# Fitting a helical minibinder to a BFD-like [2Fe-2S] binding domain

The surface this binder covers is an acidic patch on a BFD-like [2Fe-2S] binding domain-containing protein from Carboxydocella. Two helices of the 67-residue minibinder lie across a helix end and neighboring loops, where glutamates surround an exposed valine and leucine.

Target: MAGCGQACCSQEGCGEKNQIPRCPICGNEGQPVSPRTLRNLLKTGLIEQIVEEDYHLCQNPECQVVYFHRELGQIFGRDALTVKVWWKDPGLDVPLCYCKGVTRGQIREAWEKGARTFAEIVKATGAMGGRRCEYENPAGRCCSSAIQAYLQELEGNINFG

Starting binder: NPEVERYFALQIVLLRLITRLSFLMIALIKAGPSKANRKRYKRILRLYRKLMRRFKRREREFKRKYQ

A model of the two together, with the target as the first chain:
């Protein structure tokens, strides 16, 4: 027997650091998101249970959880939102710029026609500039990172044509 | 009556959240008085009070409308 088992390393001593809350379903680290995002994007019947702090989104594309609150135990899945969630749904009809309604498919079409840089994609599609990302993007932040991530995917997938 | 069903459905959700916060506060008391525990307790108590006020406000509004 290898001596002291898991009882010797008590849970209080091994993991007591102040850590970012983890998704209660998949265990991945959450990312902070403003309650304003939730109140604008969750279905109306859910809004009155929203508090003013400590919401996080689940970043795992394979997990159905979108938002959670560790202390309250709240979990909001994809079906709780009024929009499709770009990092949970790979569909071409899903917006990457919600303010301007620019979808993954529109960005792919521009890329296929020769646009390559972020600036060229923005010019070709009309993405960006809406200034309402905290309210309309399920991530509660600028859509530039989502667009750039998708452009990297397109660069990696060149050989299917 | 869909309006009555919505009222009770949300009241049940609020009660579950309030109950969970109560258990967290009890656990923090049992864990002992550290600076971190007192700070967390105060934050949870604030959330508890907000949800309790929400629950009671909705109850008053429902009683006024339907009784």
């Amino acid at each position: 027997m290898a001596g002291c088992g898991q009882a010797c390393c008590s849970q209080e001593g091994c993991g007591e650091k102040n850590q970012i809350p983890r998704c209660p379903i998949c265990g991945n680290e959450g990312q902070p998101v403003s309650p304003r995002t939730l109140r604008n994007l969750l279905k109306t019947g859910l809004i009155e249970q929203i508090v003013e702090e400590d919401y996080h989104l689940c970043q795992n594309p394979e997990c159905q959880v979108v938002y959670f609150h560790r202390e309250l135990g709240q979990i909001f899945g994809r079906d709780a939102l009024t929009v499709k969630v770009w990092w949970k749904d790979p569909g071409l009809d899903v917006p990457l710029c919600y303010c301007k309604g620019v979808t993954r498919g529109q960005i792919r079409e521009a890329w296929e026609k020769g646009a390559r840089t972020f600036a060229e994609i923005v010019k070709a599609t009309g993405a960006m500039g809406g200034r309402r990302c905290e309210y309309e993007n399920p991530a509660g932040r600028c859509c530039s990172s989502a667009i750039q991530a998708y452009l990297q995917e397109l660069e990696g997938n060149i050989n299917f044509g | 009556n869909p309006e009555v069903e919505r009222y009770f459905a949300l009241q049940i959700v609020l009660l579950r959240l309030i109950t969970r916060l109560s258990f967290l506060m009890i656990a923090l008391i049992k864990a002992g008085p550290s600076k971190a525990n007192r700070k967390r307790y105060k934050r949870i108590l604030r959330l508890y009070r907000k949800l309790m006020r929400r629950f009671k406000r909705r109850e008053r509004e429902f009683k006024r409308k339907y009784q």

All structures and outcomes here are computed, with no experimental check. Each step is compared with the template, meaning the best design so far, and substitutions carry forward only when they produce a new template. Target residues are labeled as such, and all others belong to the binder.

## Helix 2 along the acidic loops

In step 1, I44Y+L51F appears to be neutral for predicted binding. I44 rests against target E71, and tyrosine keeps that contact while adding a hydrogen bond. F51 still covers target V51 and also reaches target Q49. However, the binder shifts, and R20 loses its hydrogen bonds to the backbone of target R70 and L72. Gains and losses may simply cancel, and the template stays.

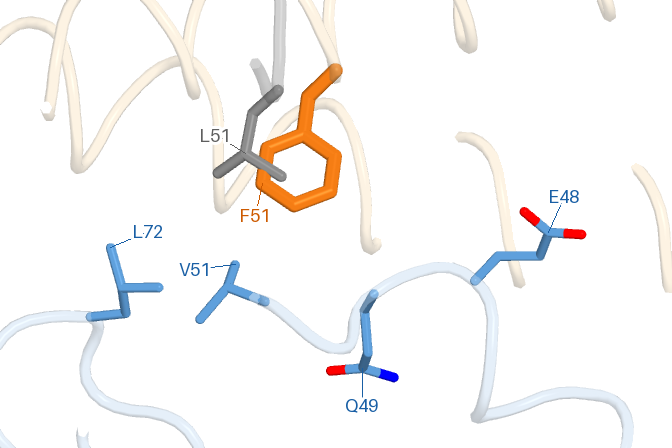
L51F near target E48, Q49, V51 and L72, with the old side chain in gray, the new one in orange and target residues in blue. Here and below, any dashes link polar atoms that lie close in one sampled model; only those that persist from model to model count as bonds in the text.

Introducing R54Y+R57Y in step 2 is predicted to lower binding sharply, leaving no reliable placement for the binder. R54 donates hydrogen bonds to the backbone of target E48 and I50, whereas R57 has no steady partner. That makes R54 the likelier loss, since tyrosine cannot reproduce arginine's spread of donors. The pair is dropped.

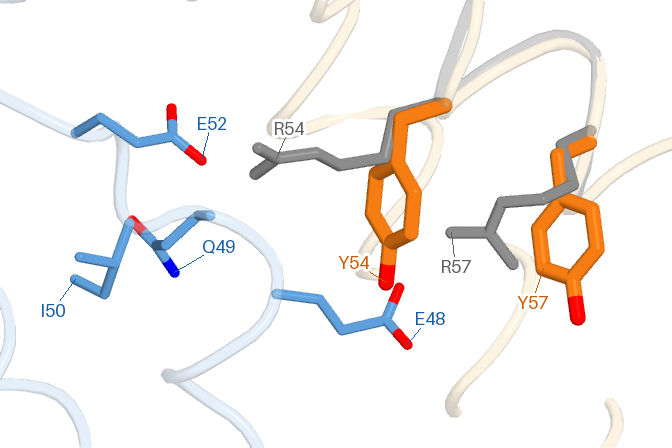
R54Y+R57Y laid onto the earlier design's pose, beside target E48, Q49, I50 and E52.

## Around target E71

The predicted verdict on step 3, L24K+A36D, is an improvement. L24 only leans on target E71. Lysine can do the same with its hydrocarbon stem, and its amine adds a salt bridge. D36 meets target K17, where alanine has no steady contact. R20 gives up its hydrogen bond to target R70 and its packing on target E71. Either substitution could drive the gain, and both enter the template.

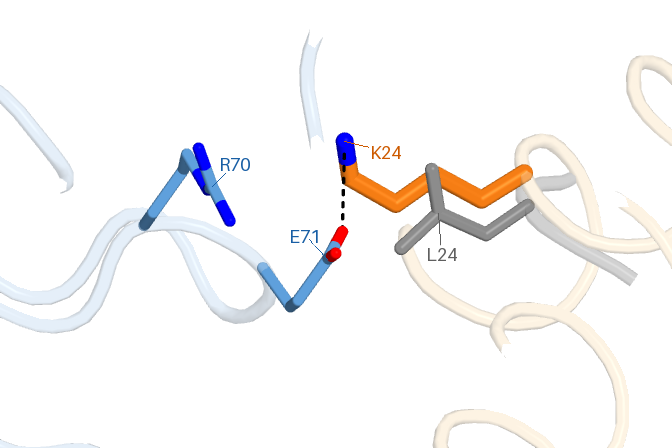
L24K beside target R70 and E71.

In step 4, I44K+L47Q disfavors binding in the model. K44 trades packing on target E71 for a salt bridge, but K24 and R40 already pair with that glutamate, so another charge may add little. Q47 puts a polar amide against target V51 and loses leucine's contact with target E53. The binder shifts, pulling L10 off target E48, and neither change is kept.

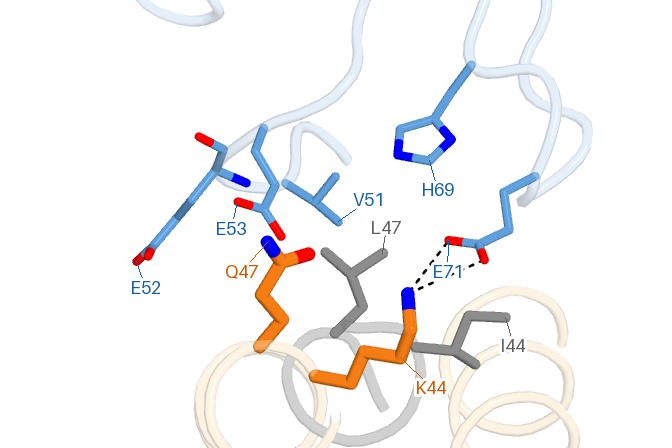
I44K+L47Q among target V51, E52, E53, H69 and E71.

Step 5, R20N+L47A, decreases the binder's predicted affinity. Asparagine retains the hydrogen bonds to the backbone of target E71 and L72, but lacks arginine's packing on target L72 and G73. A47 still touches target V51 but no longer reaches target E53. Both side chains are shorter, so reduced surface coverage is a plausible cost. The template is unchanged.

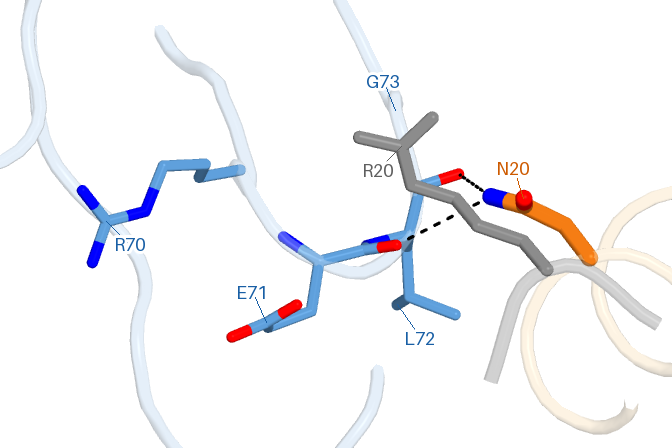
R20N beside target R70, E71, L72 and G73.

## The contacts over target V51

The modeled complex suggests that K39R+L51Y, step 6, greatly loosens binding, and no dependable pose emerges. K39 has no steady contact, while L51 sits on target V51. Phenylalanine is tolerated there in step 1, so tyrosine's hydroxyl may be the trouble, although the accompanying substitutions differ. Both changes are discarded.

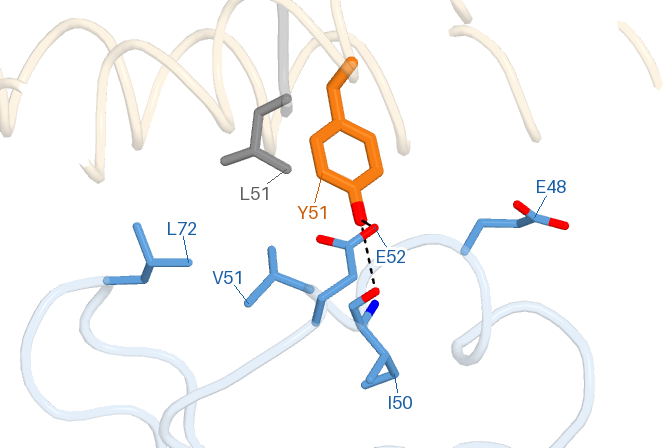
L51Y near target E48, I50, V51, E52 and L72.

In step 7, I29K+L47I appears to boost predicted binding. Position 29 has no steady target contact with either side chain. I47 touches target V51 and E53 just as leucine does, while R43 gains packing on target D54 and R40 comes close to the like-charged target R70. The branched isoleucine may seat helix 2 a little differently, but the contacts do not clearly explain the gain. This becomes the template.

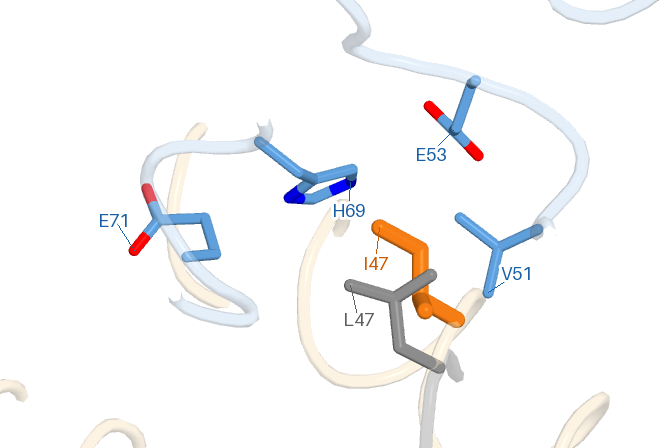
L47I among target V51, E53, H69 and E71.

Introducing R40N+I47Y in step 8 is expected to lower binding substantially. Y47 keeps isoleucine's contacts, extends to target H69 and E71, and hydrogen bonds to target D54. But N40 forfeits arginine's packing and salt bridge with target E71, merely grazing target E16, and R58 loses its bridge to target E48. The extra ring contacts do not appear to repay these losses, so the template stands.

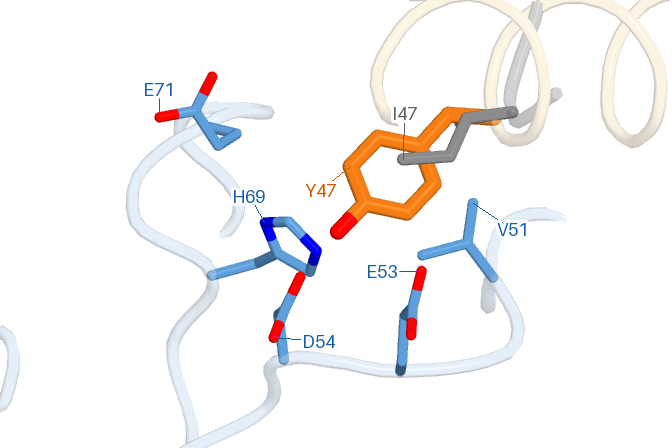
I47Y with target V51, E53, D54, H69 and E71, the old binder laid onto the new pose.

For step 9, D36A+I47L, the computed result is a setback. In the template, D36 hydrogen bonds to target N18, which alanine cannot do, although it touches target K17. L47 holds target V51 but misses target E53, and R43 stops packing on target D54. Either reversal could be responsible, and D36 and I47 remain.

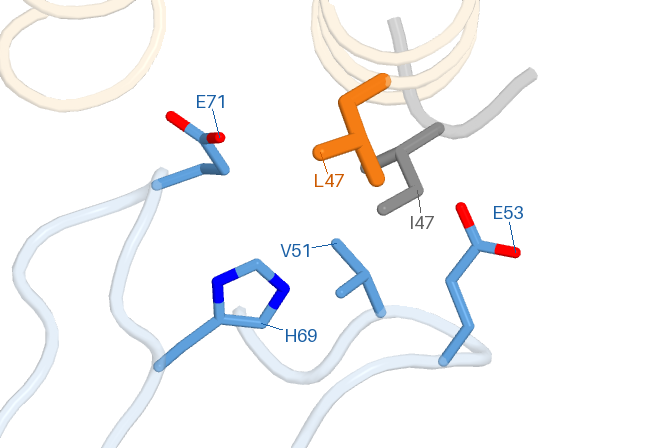
I47L among target V51, E53, H69 and E71.

## Across both helices

At the interface, step 10's L21Y+R54L strongly disfavors predicted binding, with no trustworthy pose. L21 fits against target E71 and L72, where a tyrosine may be too bulky. In this template, R54 forms a salt bridge with target E52 as well as its backbone hydrogen bonds, and a leucine side chain can supply neither. The pair is set aside.

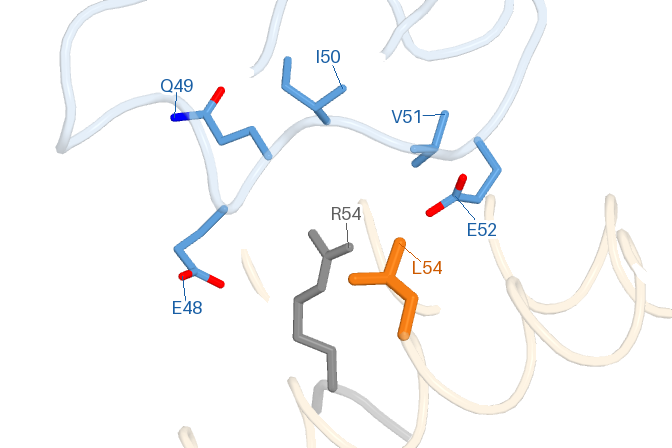
R54L beside target E48, Q49, I50, V51 and E52.

In step 11, K24L+I47L decreases modeled affinity. L24 still touches target E71 but cannot form the salt bridge, and L47 again misses target E53. R20 recovers its hydrogen bond to the backbone of target R70, seemingly too little to compensate. As in step 9, R43's packing on target D54 disappears with the return to leucine, hinting that position 47 influences its neighbor. K24 and I47 stay.

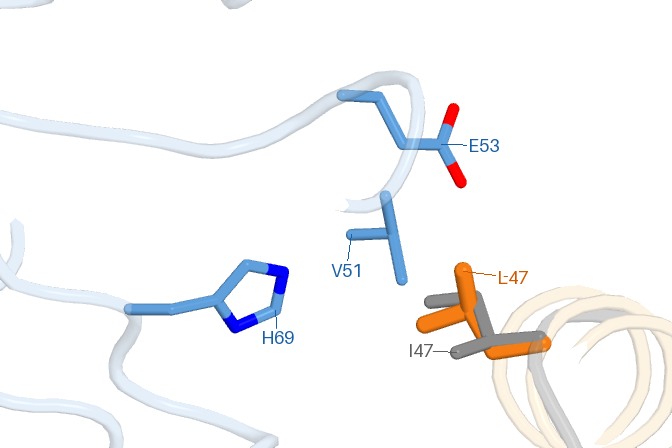
I47L with target V51, E53 and H69, the old binder laid onto the new pose.

Modeling suggests that L17K+R54H, step 12, loosens binding severely against the template, and the binder finds no convincing position. L17 makes a hydrophobic contact with target L72, a poor partner for a charged amine. Histidine is shorter than R54 and mostly uncharged, so it probably cannot span the target's E48 backbone and E52 side chain. Neither is retained.

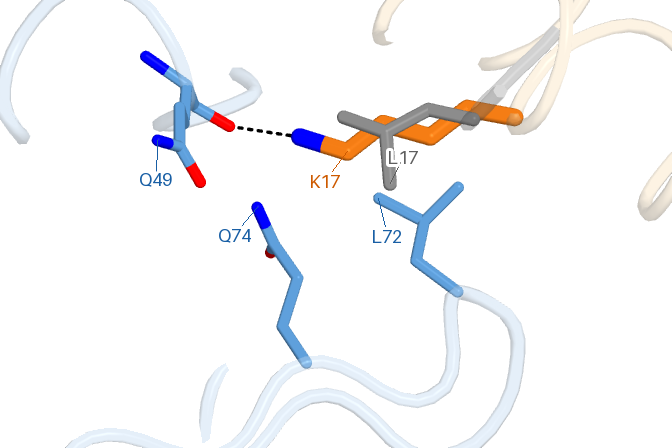
L17K near target Q49, L72 and Q74.

## Helix 1 and its partners

In step 13, L10A+L21K appears to compromise predicted binding badly, and the placement is again unreliable. Alanine removes most of the side chain that rests on target E48. K21 might pair with target E71, but it also replaces a leucine against target L72. An acidic neighbor may not be enough to justify that trade. The template keeps both leucines.

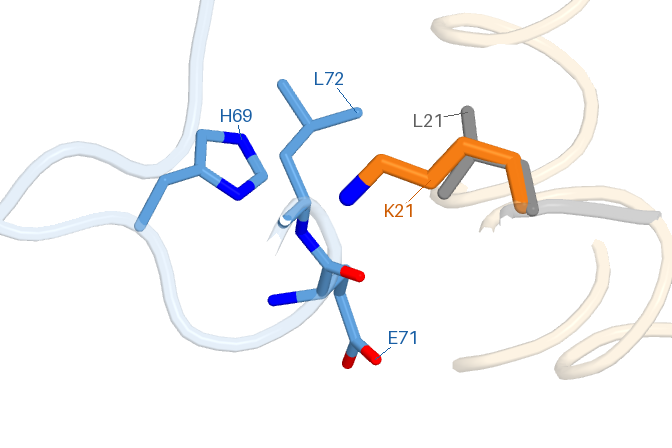
L21K laid onto the earlier design's pose, beside target H69, E71 and L72.

Introducing R20S+L28I in step 14 is predicted to lower binding a great deal. Position 28 makes no steady target contact before or after, so suspicion falls on position 20. Serine only brushes target E71, losing the backbone hydrogen bonds and the packing on target L72 and G73. It is probably too short to reach, and the variant is dropped.

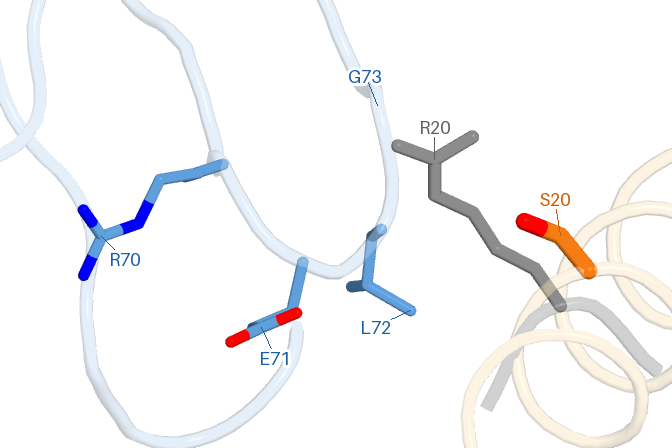
R20S beside target R70, E71, L72 and G73.

Step 15, L10H+V13S, comes out as a large predicted setback. H10 still lies against target E48, but S13 hardly reaches target Q49, which valine packs against. R20 also leaves target G73. The contact changes are modest for so large a drop, though both substitutions make this face of helix 1 more polar. Neither carries forward.

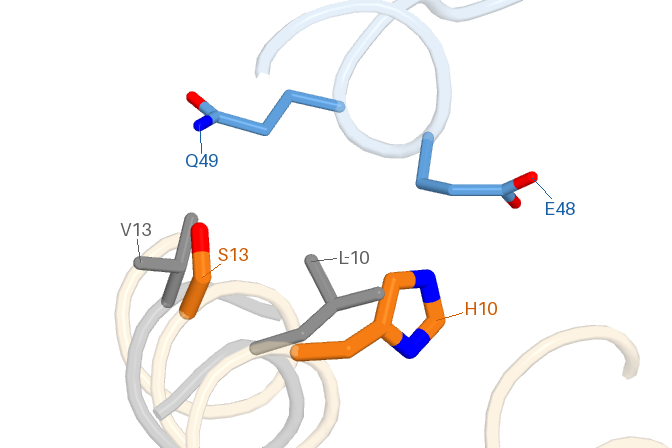
L10H+V13S facing target E48 and Q49.

## From target E48 to target L72

In step 16, L14N+R54H heavily disfavors binding in the prediction. L14 only skims target E48 and Q49, and asparagine loses even that. H54 manages a hydrogen bond to target E52, but the bonds to the backbone of target E48 and I50 vanish. R6 takes over the salt bridge to target E48 from R58. Losing arginine's backbone grip looks like the main cost, and the template holds.

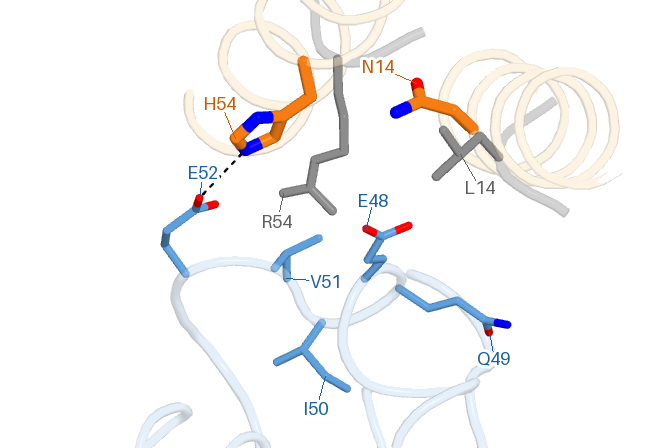
L14N+R54H near target E48, Q49, I50, V51 and E52.

Step 17, L17I+R20Q, greatly decreases expected affinity. I17 has only glancing contact with target L72, where leucine packs properly, perhaps because its branch sits closer to the helix. Q20 likewise just grazes target E71, L72 and G73, without the backbone hydrogen bonds. Asparagine keeps those bonds in step 5, so length alone cannot explain their loss. Both substitutions are rejected.

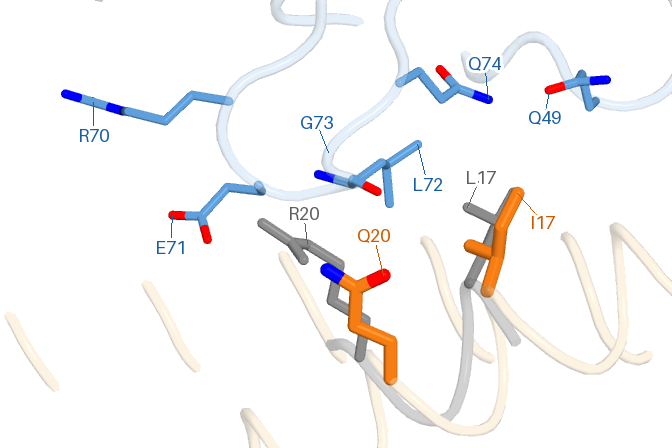
L17I+R20Q among target Q49, R70, E71, L72, G73 and Q74.

The modeled complex suggests that L21Y+R58L, step 18, loosens binding markedly. Y21 keeps target L72 but leaves target E71, instead touching target V51 and hydrogen bonding to target E53. L58 loses arginine's salt bridge to target E48. The binder shifts, costing R20 its hydrogen bond to target L72 and K24 its packing on target E71. The ring may be displacing its neighbors, and the template is unchanged.

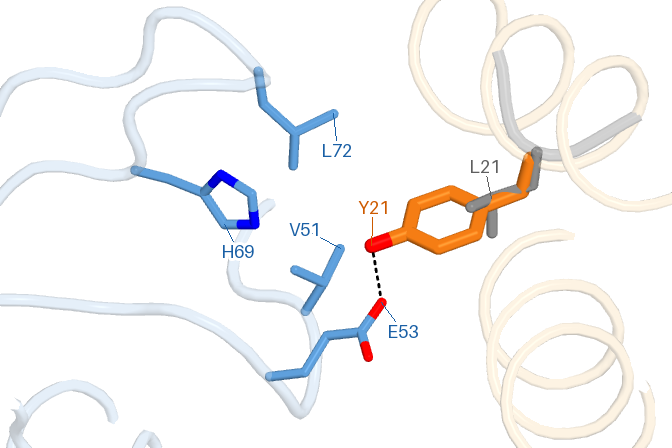
L21Y with target V51, E53, H69 and L72, the old binder laid onto the new pose.

## What this target wants

The best design is the template from step 7, carrying L24K+I29K+A36D+L47I. It is predicted to bind far better than the starting binder, with a confidently modeled interface.

Final binder: NPEVERYFALQIVLLRLITRLSFKMIALKKAGPSKDNRKRYKRILRIYRKLMRRFKRREREFKRKYQ

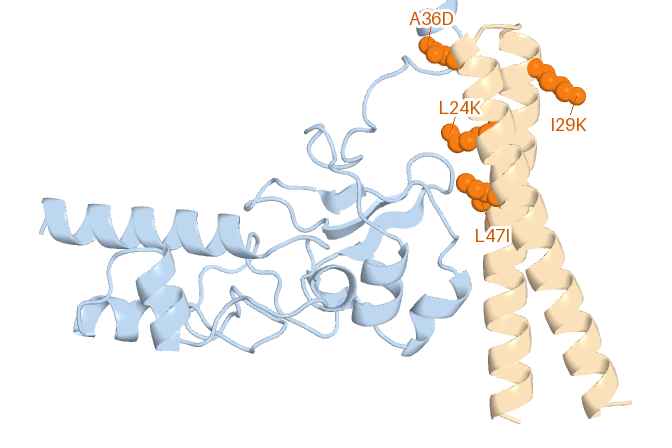
The final complex, with the target in pale blue, the binder in pale orange and side chains that differ from the start as orange spheres.

Because substitutions come in pairs, individual roles are inferences. The predictions most consistently favor arginine at positions 20 and 54, where it hydrogen bonds to the target backbone at E71 and L72, and at E48 and I50, respectively. Every variant replacing either one fares worse.

Between and beside these anchors, they favor aliphatic side chains: L10 and V13 on target E48 and Q49, L17 and L21 on target L72, I44 on target E71, and I47 and L51 on target V51. Around these, positive charges meet the target's acids, with K24 and R40 on target E71, R43 on target D54, R46 on target E53 and R58 on target E48. D36 adds a hydrogen bond to target N18 at the edge.

The predictions argue against shortening the anchoring arginines, making the aliphatic contacts polar or charged, and placing tyrosine at 21, 47 or 51. A new salt bridge or hydrogen bond looks most useful when it leaves the existing packing and backbone bonds in place.